# Fitting a minibinder to an MmcB-related protein

The binder covers a patch of strands and loops, mixing charged and nonpolar side chains, on the DNA repair protein MmcB-related protein from Alphaproteobacteria. All structures and outcomes here are predicted from models, not measured.

Target: MTDPHEPPDSGAIAPSPDAPLSSDPVALEILRGTARMLIDAGLTPIAEFTLPNGRRADIAALDRTGILTIIEIKSSLADFRSDQKWPEYAEYCDRFFFAVKPDFPREILPAACGLILADRYGAEILRPAAPAPPLTAARRKVLTLRFARTASLRLAAVIDPGLKARSEAKDI

Starting binder, 71 residues: MSEEEKRKVEEELHKFNRAGKILKYRVEHGLTPSEQFVKTARSLLKKLKKLAPENKELISFVEEVFEKHDQ

Here is the predicted structure of the unmutated complex.
């Protein structure tokens, strides 16, 4: 006899801060609306951008001048409370935002951070990013190159899915 | 109503809900909405009253905010 379902988990489930966005339907809706806004504003977004410290940002976007925006999606109170590492992202970008659904209880979010309201159809900036020093030239170069390589490999894998395994074998 | 028409109505309602939340936030924080934002929100309000008049609470809130903004 085969049981296609795992036993029910009766305990409280804390969200993992590193779980893929595809495992969270609300986060996918926020991603969809936010990416549309970013494109309309002339920014180029990618999802799940790994920073040099190994942390994975939910959304990273570059404008034509190399201004880097990082956006962290928070789909629930539990999601926000379980992830205390968001300040580490702020040192790797020029602008930092949280993105949440319009009915999210946004009062618990840090007042100094930028805030985006998003649904599956679009998004708008509710609160601008806090003033911050721009990225140094050295960090900007590293992050821009990382962004370009990440985007290029993902495009390559869309065109030829076999390239994903080859790139992983070479640790590209 | 076709599936495309239903999707467009749903999208307009989401856009209005988002605009209403932003307007409420700006009023609560003493910020004056831009004229372009207000114009867009008025257009969406008109569509909401036509397409989903049962949302009386949200409609009344937004109308009240517009009255305060204008006078």

Each variant changes the incumbent, the best design so far. Changed residues belong to the binder, and the partners they touch belong to the target.

## Variant 1

Q: In binder helix 1, R18 salt-bridges D119 and hydrogen-bonds to G122's backbone, K21 touches P102, and I22 meets E124 and L126. What follows from R to I at position 18, K to Y at 21 and I to S at 22?

A: Predicted affinity decreases, and the binder's placement becomes uncertain. Losing arginine's charge or I22's bulk could contribute.

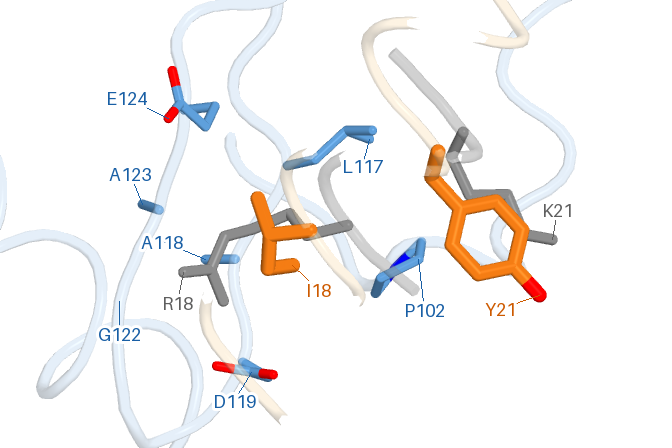
Changes at 18 and 21 (old gray, new orange) near target P102 and D119 (blue). Each close-up shows one of several predicted models, with close polar atoms joined by dashes; a bond that most other predictions lack is treated as absent in the text.

## Variant 2

Q: E10 pairs with R120 and hydrogen-bonds to Y121, E11 touches Y121, and R18 pairs with D119. What about E to F at position 10, E to W at 11 and R to L at 18?

A: The variant scores below the incumbent, without a reliable docking geometry. Nonpolar replacements probably cannot compensate for the lost salt bridges.

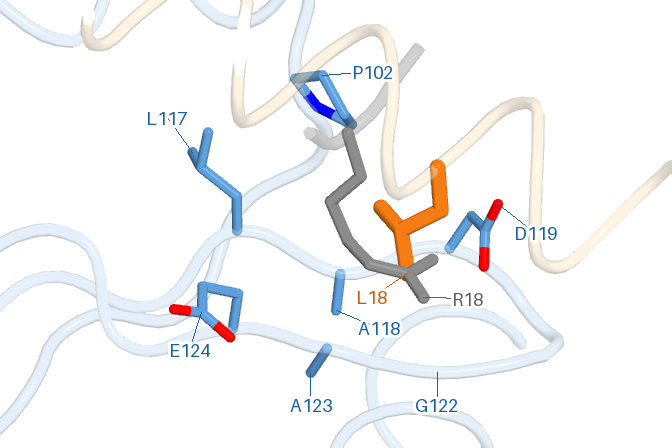
R to L at 18, near target D119 and G122.

## Variant 3

Q: R7 grazes Y121, which E10 and E11 also contact. How do R to F at position 7, E to Y at 10 and E to M at 11 fare?

A: They are predicted to weaken binding greatly. No dependable pose emerges, perhaps because E10's pairing with R120 is gone.

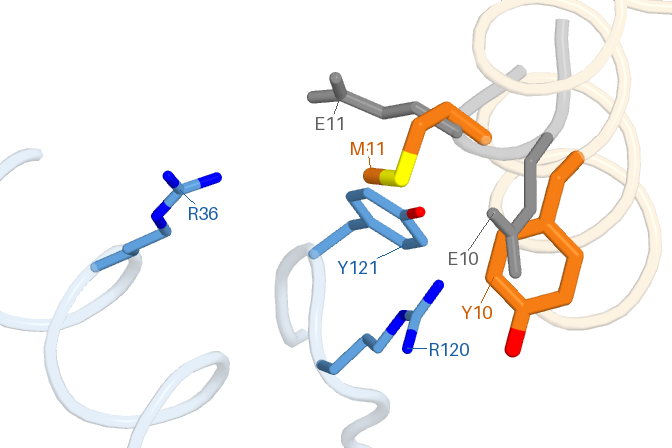
Changes at 10 and 11, near target R120 and Y121.

## Variant 4

Q: Those same neighbors of target Y121 change again: R to K at position 7, E to V at 10 and E to W at 11. What happens?

A: Predicted affinity decreases sharply, leaving the contacts uncertain. Position 7 stays positive, so suspicion falls on replacing the glutamates.

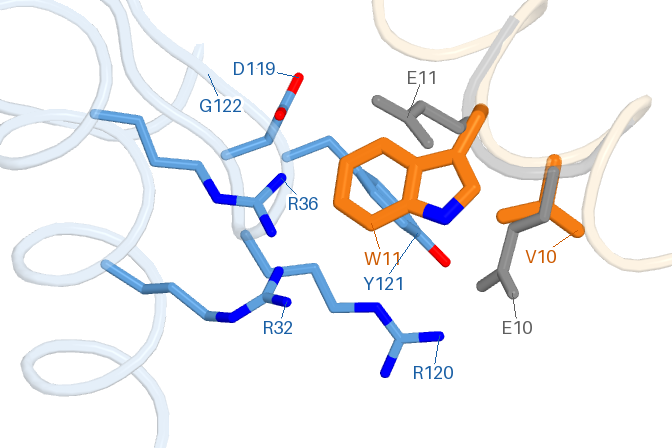
Changes at 10 and 11, beside target R120 and Y121.

## Variant 5

Q: R26 brushes I125, while A19 and E67 lack steady partners. What comes of A to P at position 19, R to K at 26 and E to R at 67?

A: The combination is computed to be strongly unfavorable, with no trustworthy placement. Proline may distort the helix beside binder R18.

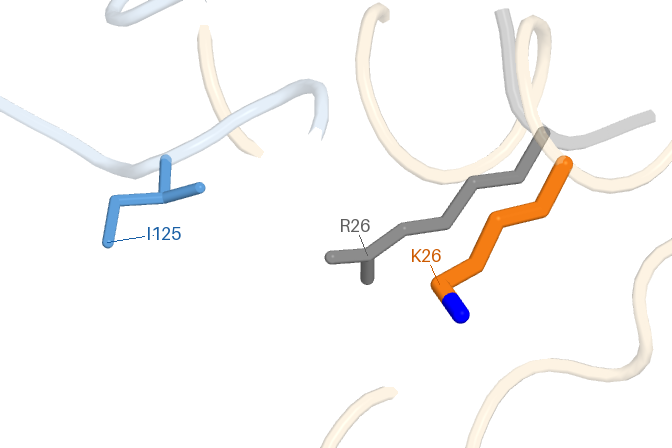
R to K at 26, with target I125.

## Variant 6

Q: R7 and E11 lie by Y121, and H14 rests against D119 and Y121. What about R to P at position 7, E to P at 11 and H to M at 14?

A: Predicted affinity is essentially unchanged, so the incumbent stays. P11 still touches Y121, and M14 adds R120 to histidine's partners. Binder R18 also reaches P102, and Y25 reaches R106. The early helix apparently tolerates proline.

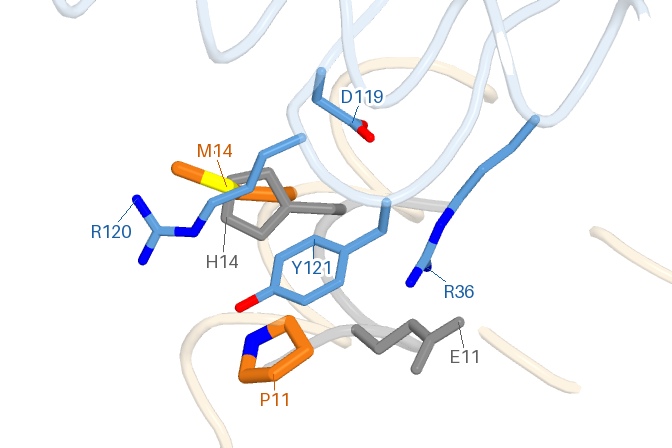
Changes at 11 and 14, near target D119, R120 and Y121.

## Variant 7

Q: E10 and E11 contact Y121, and F37 in helix 2 skims E124. How do E to N at position 10, E to G at 11 and F to W at 37 perform?

A: They score far below the incumbent and leave the pose unresolved. Since variant 6 tolerates losing E11, E10 seems the more important glutamate, though flexible glycine or bulky tryptophan could also hurt.

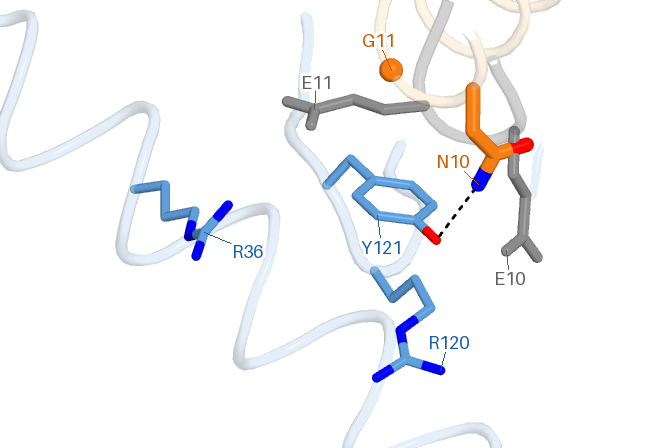
Changes at 10 and 11, with target R120 and Y121.

## Variant 8

Q: H14 meets D119 and Y121, I22 meets E124 and L126, and E28 grazes R106. What follows H to R at position 14, I to L at 22 and E to Q at 28?

A: These changes are expected to reduce affinity substantially. Side-chain shape at 22 may matter, but no reliable contacts are available to explain the result.

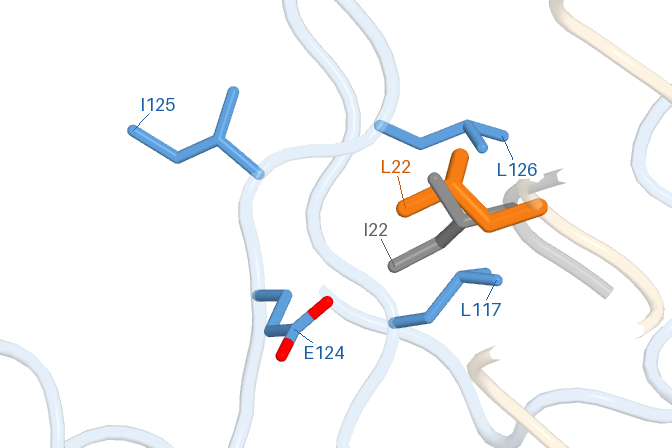
I to L at 22, near target E124 and L126.

## Variant 9

Q: F16 and A19 have no steady partners, and R26 only brushes I125. What about F to L at position 16, A to I at 19 and R to D at 26?

A: Predicted affinity increases greatly, and all three changes carry forward. I19 rests against E124, D26 salt-bridges R106, and L16 makes no lasting contact. The binder shifts: R18 gains a salt bridge to E124 and Y25 meets D103, while E10 and E11 leave Y121. Charge complementarity and added packing plausibly share the credit.

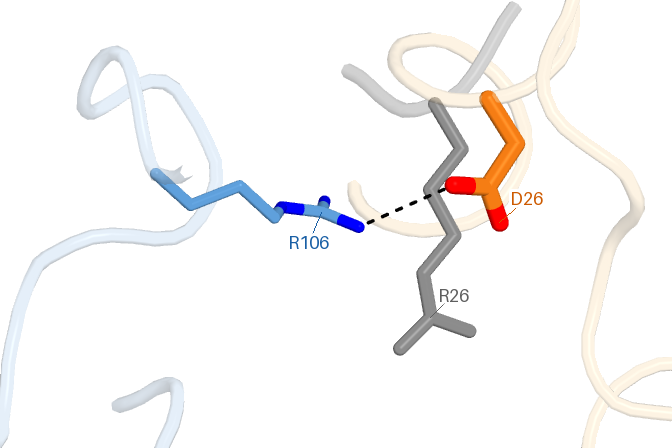
R to D at 26, with target R106.

## Variant 10

Q: R18 now bridges D119 and E124, while H29 and L31 skim E107. What results from R to F at position 18, H to N at 29 and L to K at 31?

A: The set is computed to be highly unfavorable, and its docking is uncertain. Phenylalanine cannot pair with either acid, a likely cost.

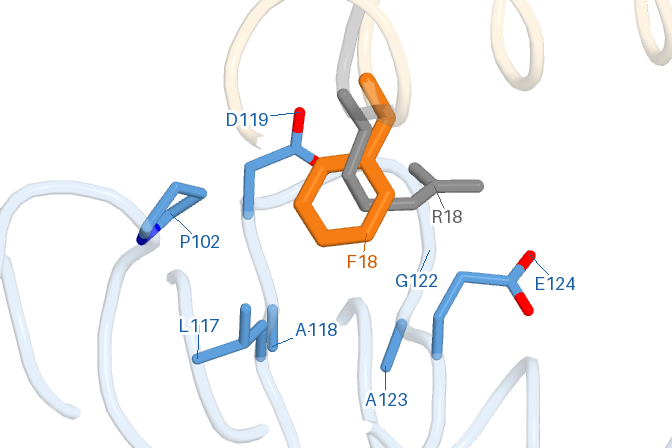
R to F at 18, near target D119 and E124.

## Variant 11

Q: K15 and R18 both pair with E124, and K21 grazes P102. How do K to S at position 15, R to M at 18 and K to R at 21 fare?

A: They are predicted to weaken binding severely, with no settled pose. Methionine is long but neutral, so the target's acids probably lack positive partners.

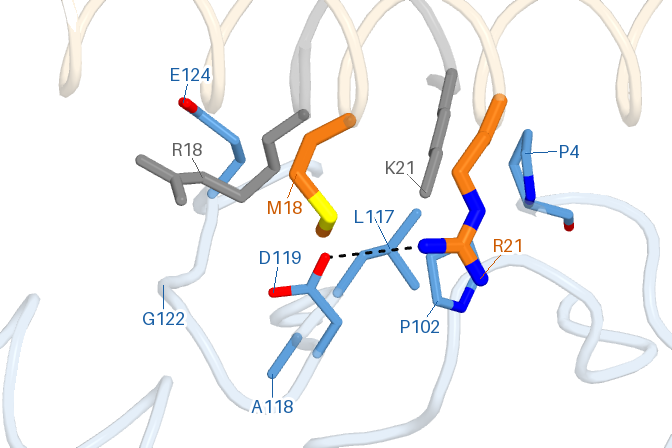
Changes at 18 and 21, near target P102, D119 and E124.

## Variant 12

Q: D26 pairs with R106, while E11 and E67 lack steady contacts. What about E to D at position 11, D to K at 26 and E to R at 67?

A: Predicted affinity decreases steeply. K26 loses the salt bridge and merely brushes L126, while D11 grazes R36 and Y121. The binder shifts, gaining packing through K15, K21 and I22 but losing Y25's contacts with D103, P105 and R106's backbone. Charge reversal beside R106 is the likeliest cause.

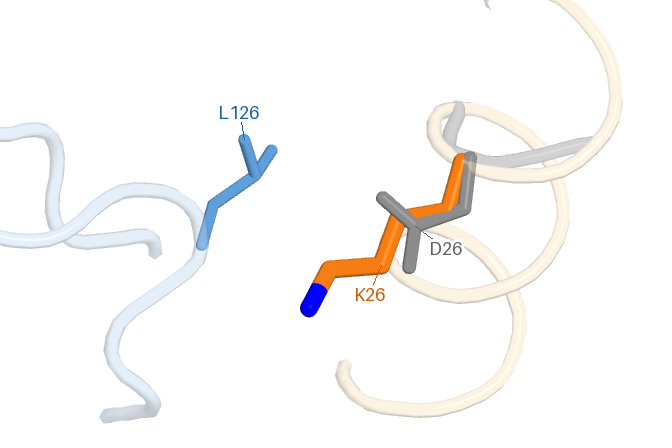
D to K at 26, with target L126.

## Variant 13

Q: R18 bridges D119 and E124, L31 skims E107, and F37 lies against E124 and L126. What follows R to A at position 18, L to R at 31 and F to L at 37?

A: This variant scores far below the incumbent and cannot be placed reliably. Shrinking residues 18 and 37 probably sacrifices both salt bridges and packing.

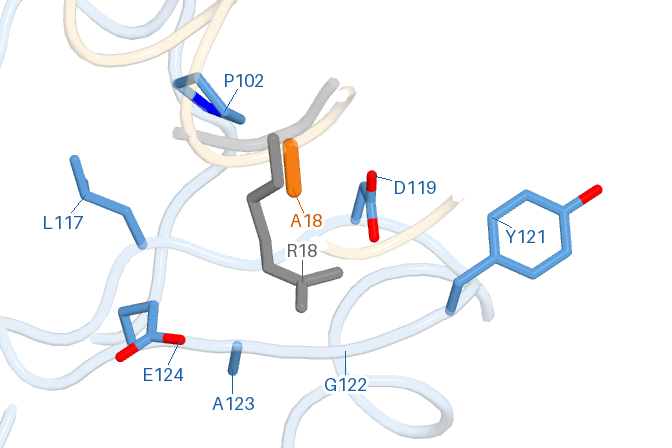
R to A at 18, near target D119 and E124.

## Variant 14

Q: H14 touches Y121, while K15 and I19 contact E124. What comes of H to F at position 14, K to R at 15 and I to L at 19?

A: Predicted affinity holds about level, and the incumbent remains. Each replacement keeps its partner, with R15 adding packing to the salt bridge. Preserving ring, charge and nonpolar bulk apparently suffices.

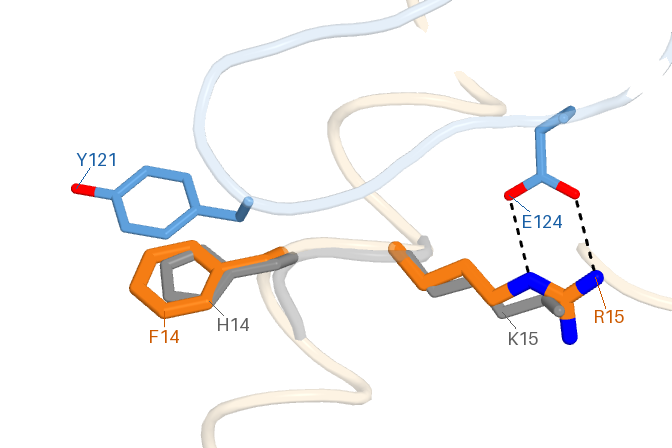
Changes at 14 and 15, with target Y121 and E124.

## Variant 15

Q: H14 touches Y121, I22 nestles among P102, L117 and E124, and H29 grazes E107. What about H to I at position 14, I to D at 22 and H to R at 29?

A: The changes are expected to reduce affinity greatly, and no clear pose emerges. Aspartate probably suits neither the nonpolar P102 and L117 nor the acidic E124.

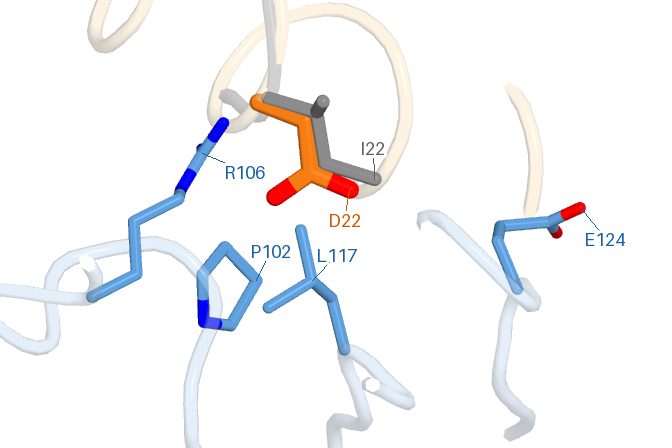
I to D at 22, near target P102, L117 and E124.

## Variant 16

Q: Loop residue P33 and helix 2 residues K39 and K47 lack steady partners. How do P to D at position 33, K to P at 39 and K to R at 47 perform?

A: They are predicted to strengthen binding and are all kept. D33 salt-bridges R106 and touches L126, while P39 and R47 make no steady contact. Binder Q36 gains a hydrogen bond to L126's backbone, although Y25 loses its P105 contact and its bond to R106's backbone. Another acid beside R106 plausibly drives the gain, though it is not tested alone.

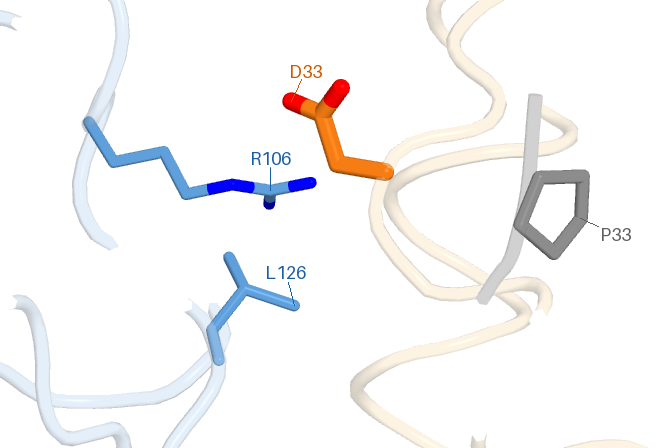
P to D at 33, with target R106 and L126.

## What this target wants

The best design is variant 16, which inherits variant 9's changes and scores far above the start: MSEEEKRKVEEELHKLNRIGKILKYDVEHGLTDSEQFVPTARSLLKRLKKLAPENKELISFVEEVFEKHDQ

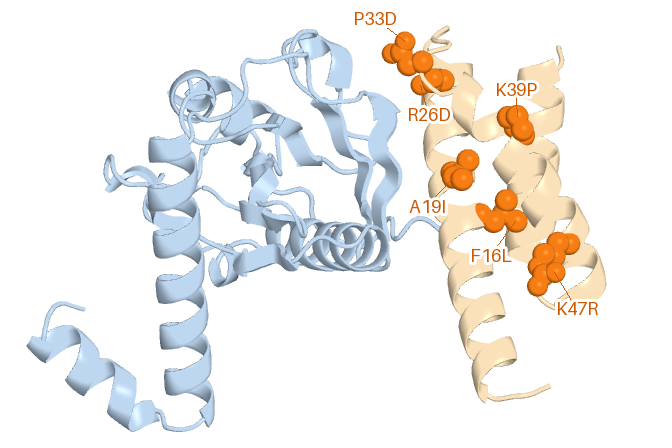
The final complex, with the target pale blue, the binder pale orange and changed side chains as orange spheres.

The predictions favor matching charges at two sites: positive binder residues at 15 and 18 facing target E124, with R18 also reaching D119, and aspartates at 26 and 33 facing target R106.

For packing, they favor isoleucine or leucine at 19 against E124, isoleucine at 22 against P102 and L117, tyrosine at 25 along D103, F104, R106 and E107, and phenylalanine at 37 against E124 and L126. Position 14, beside Y121, accepts histidine, phenylalanine or methionine. Binder L31 and Q36 extend the interface to E107 and L126's backbone.

They disfavor replacing R18 with an uncharged residue, replacing I22, or putting a positive charge at 26. Because every variant combines changes, these preferences for single positions remain inferences.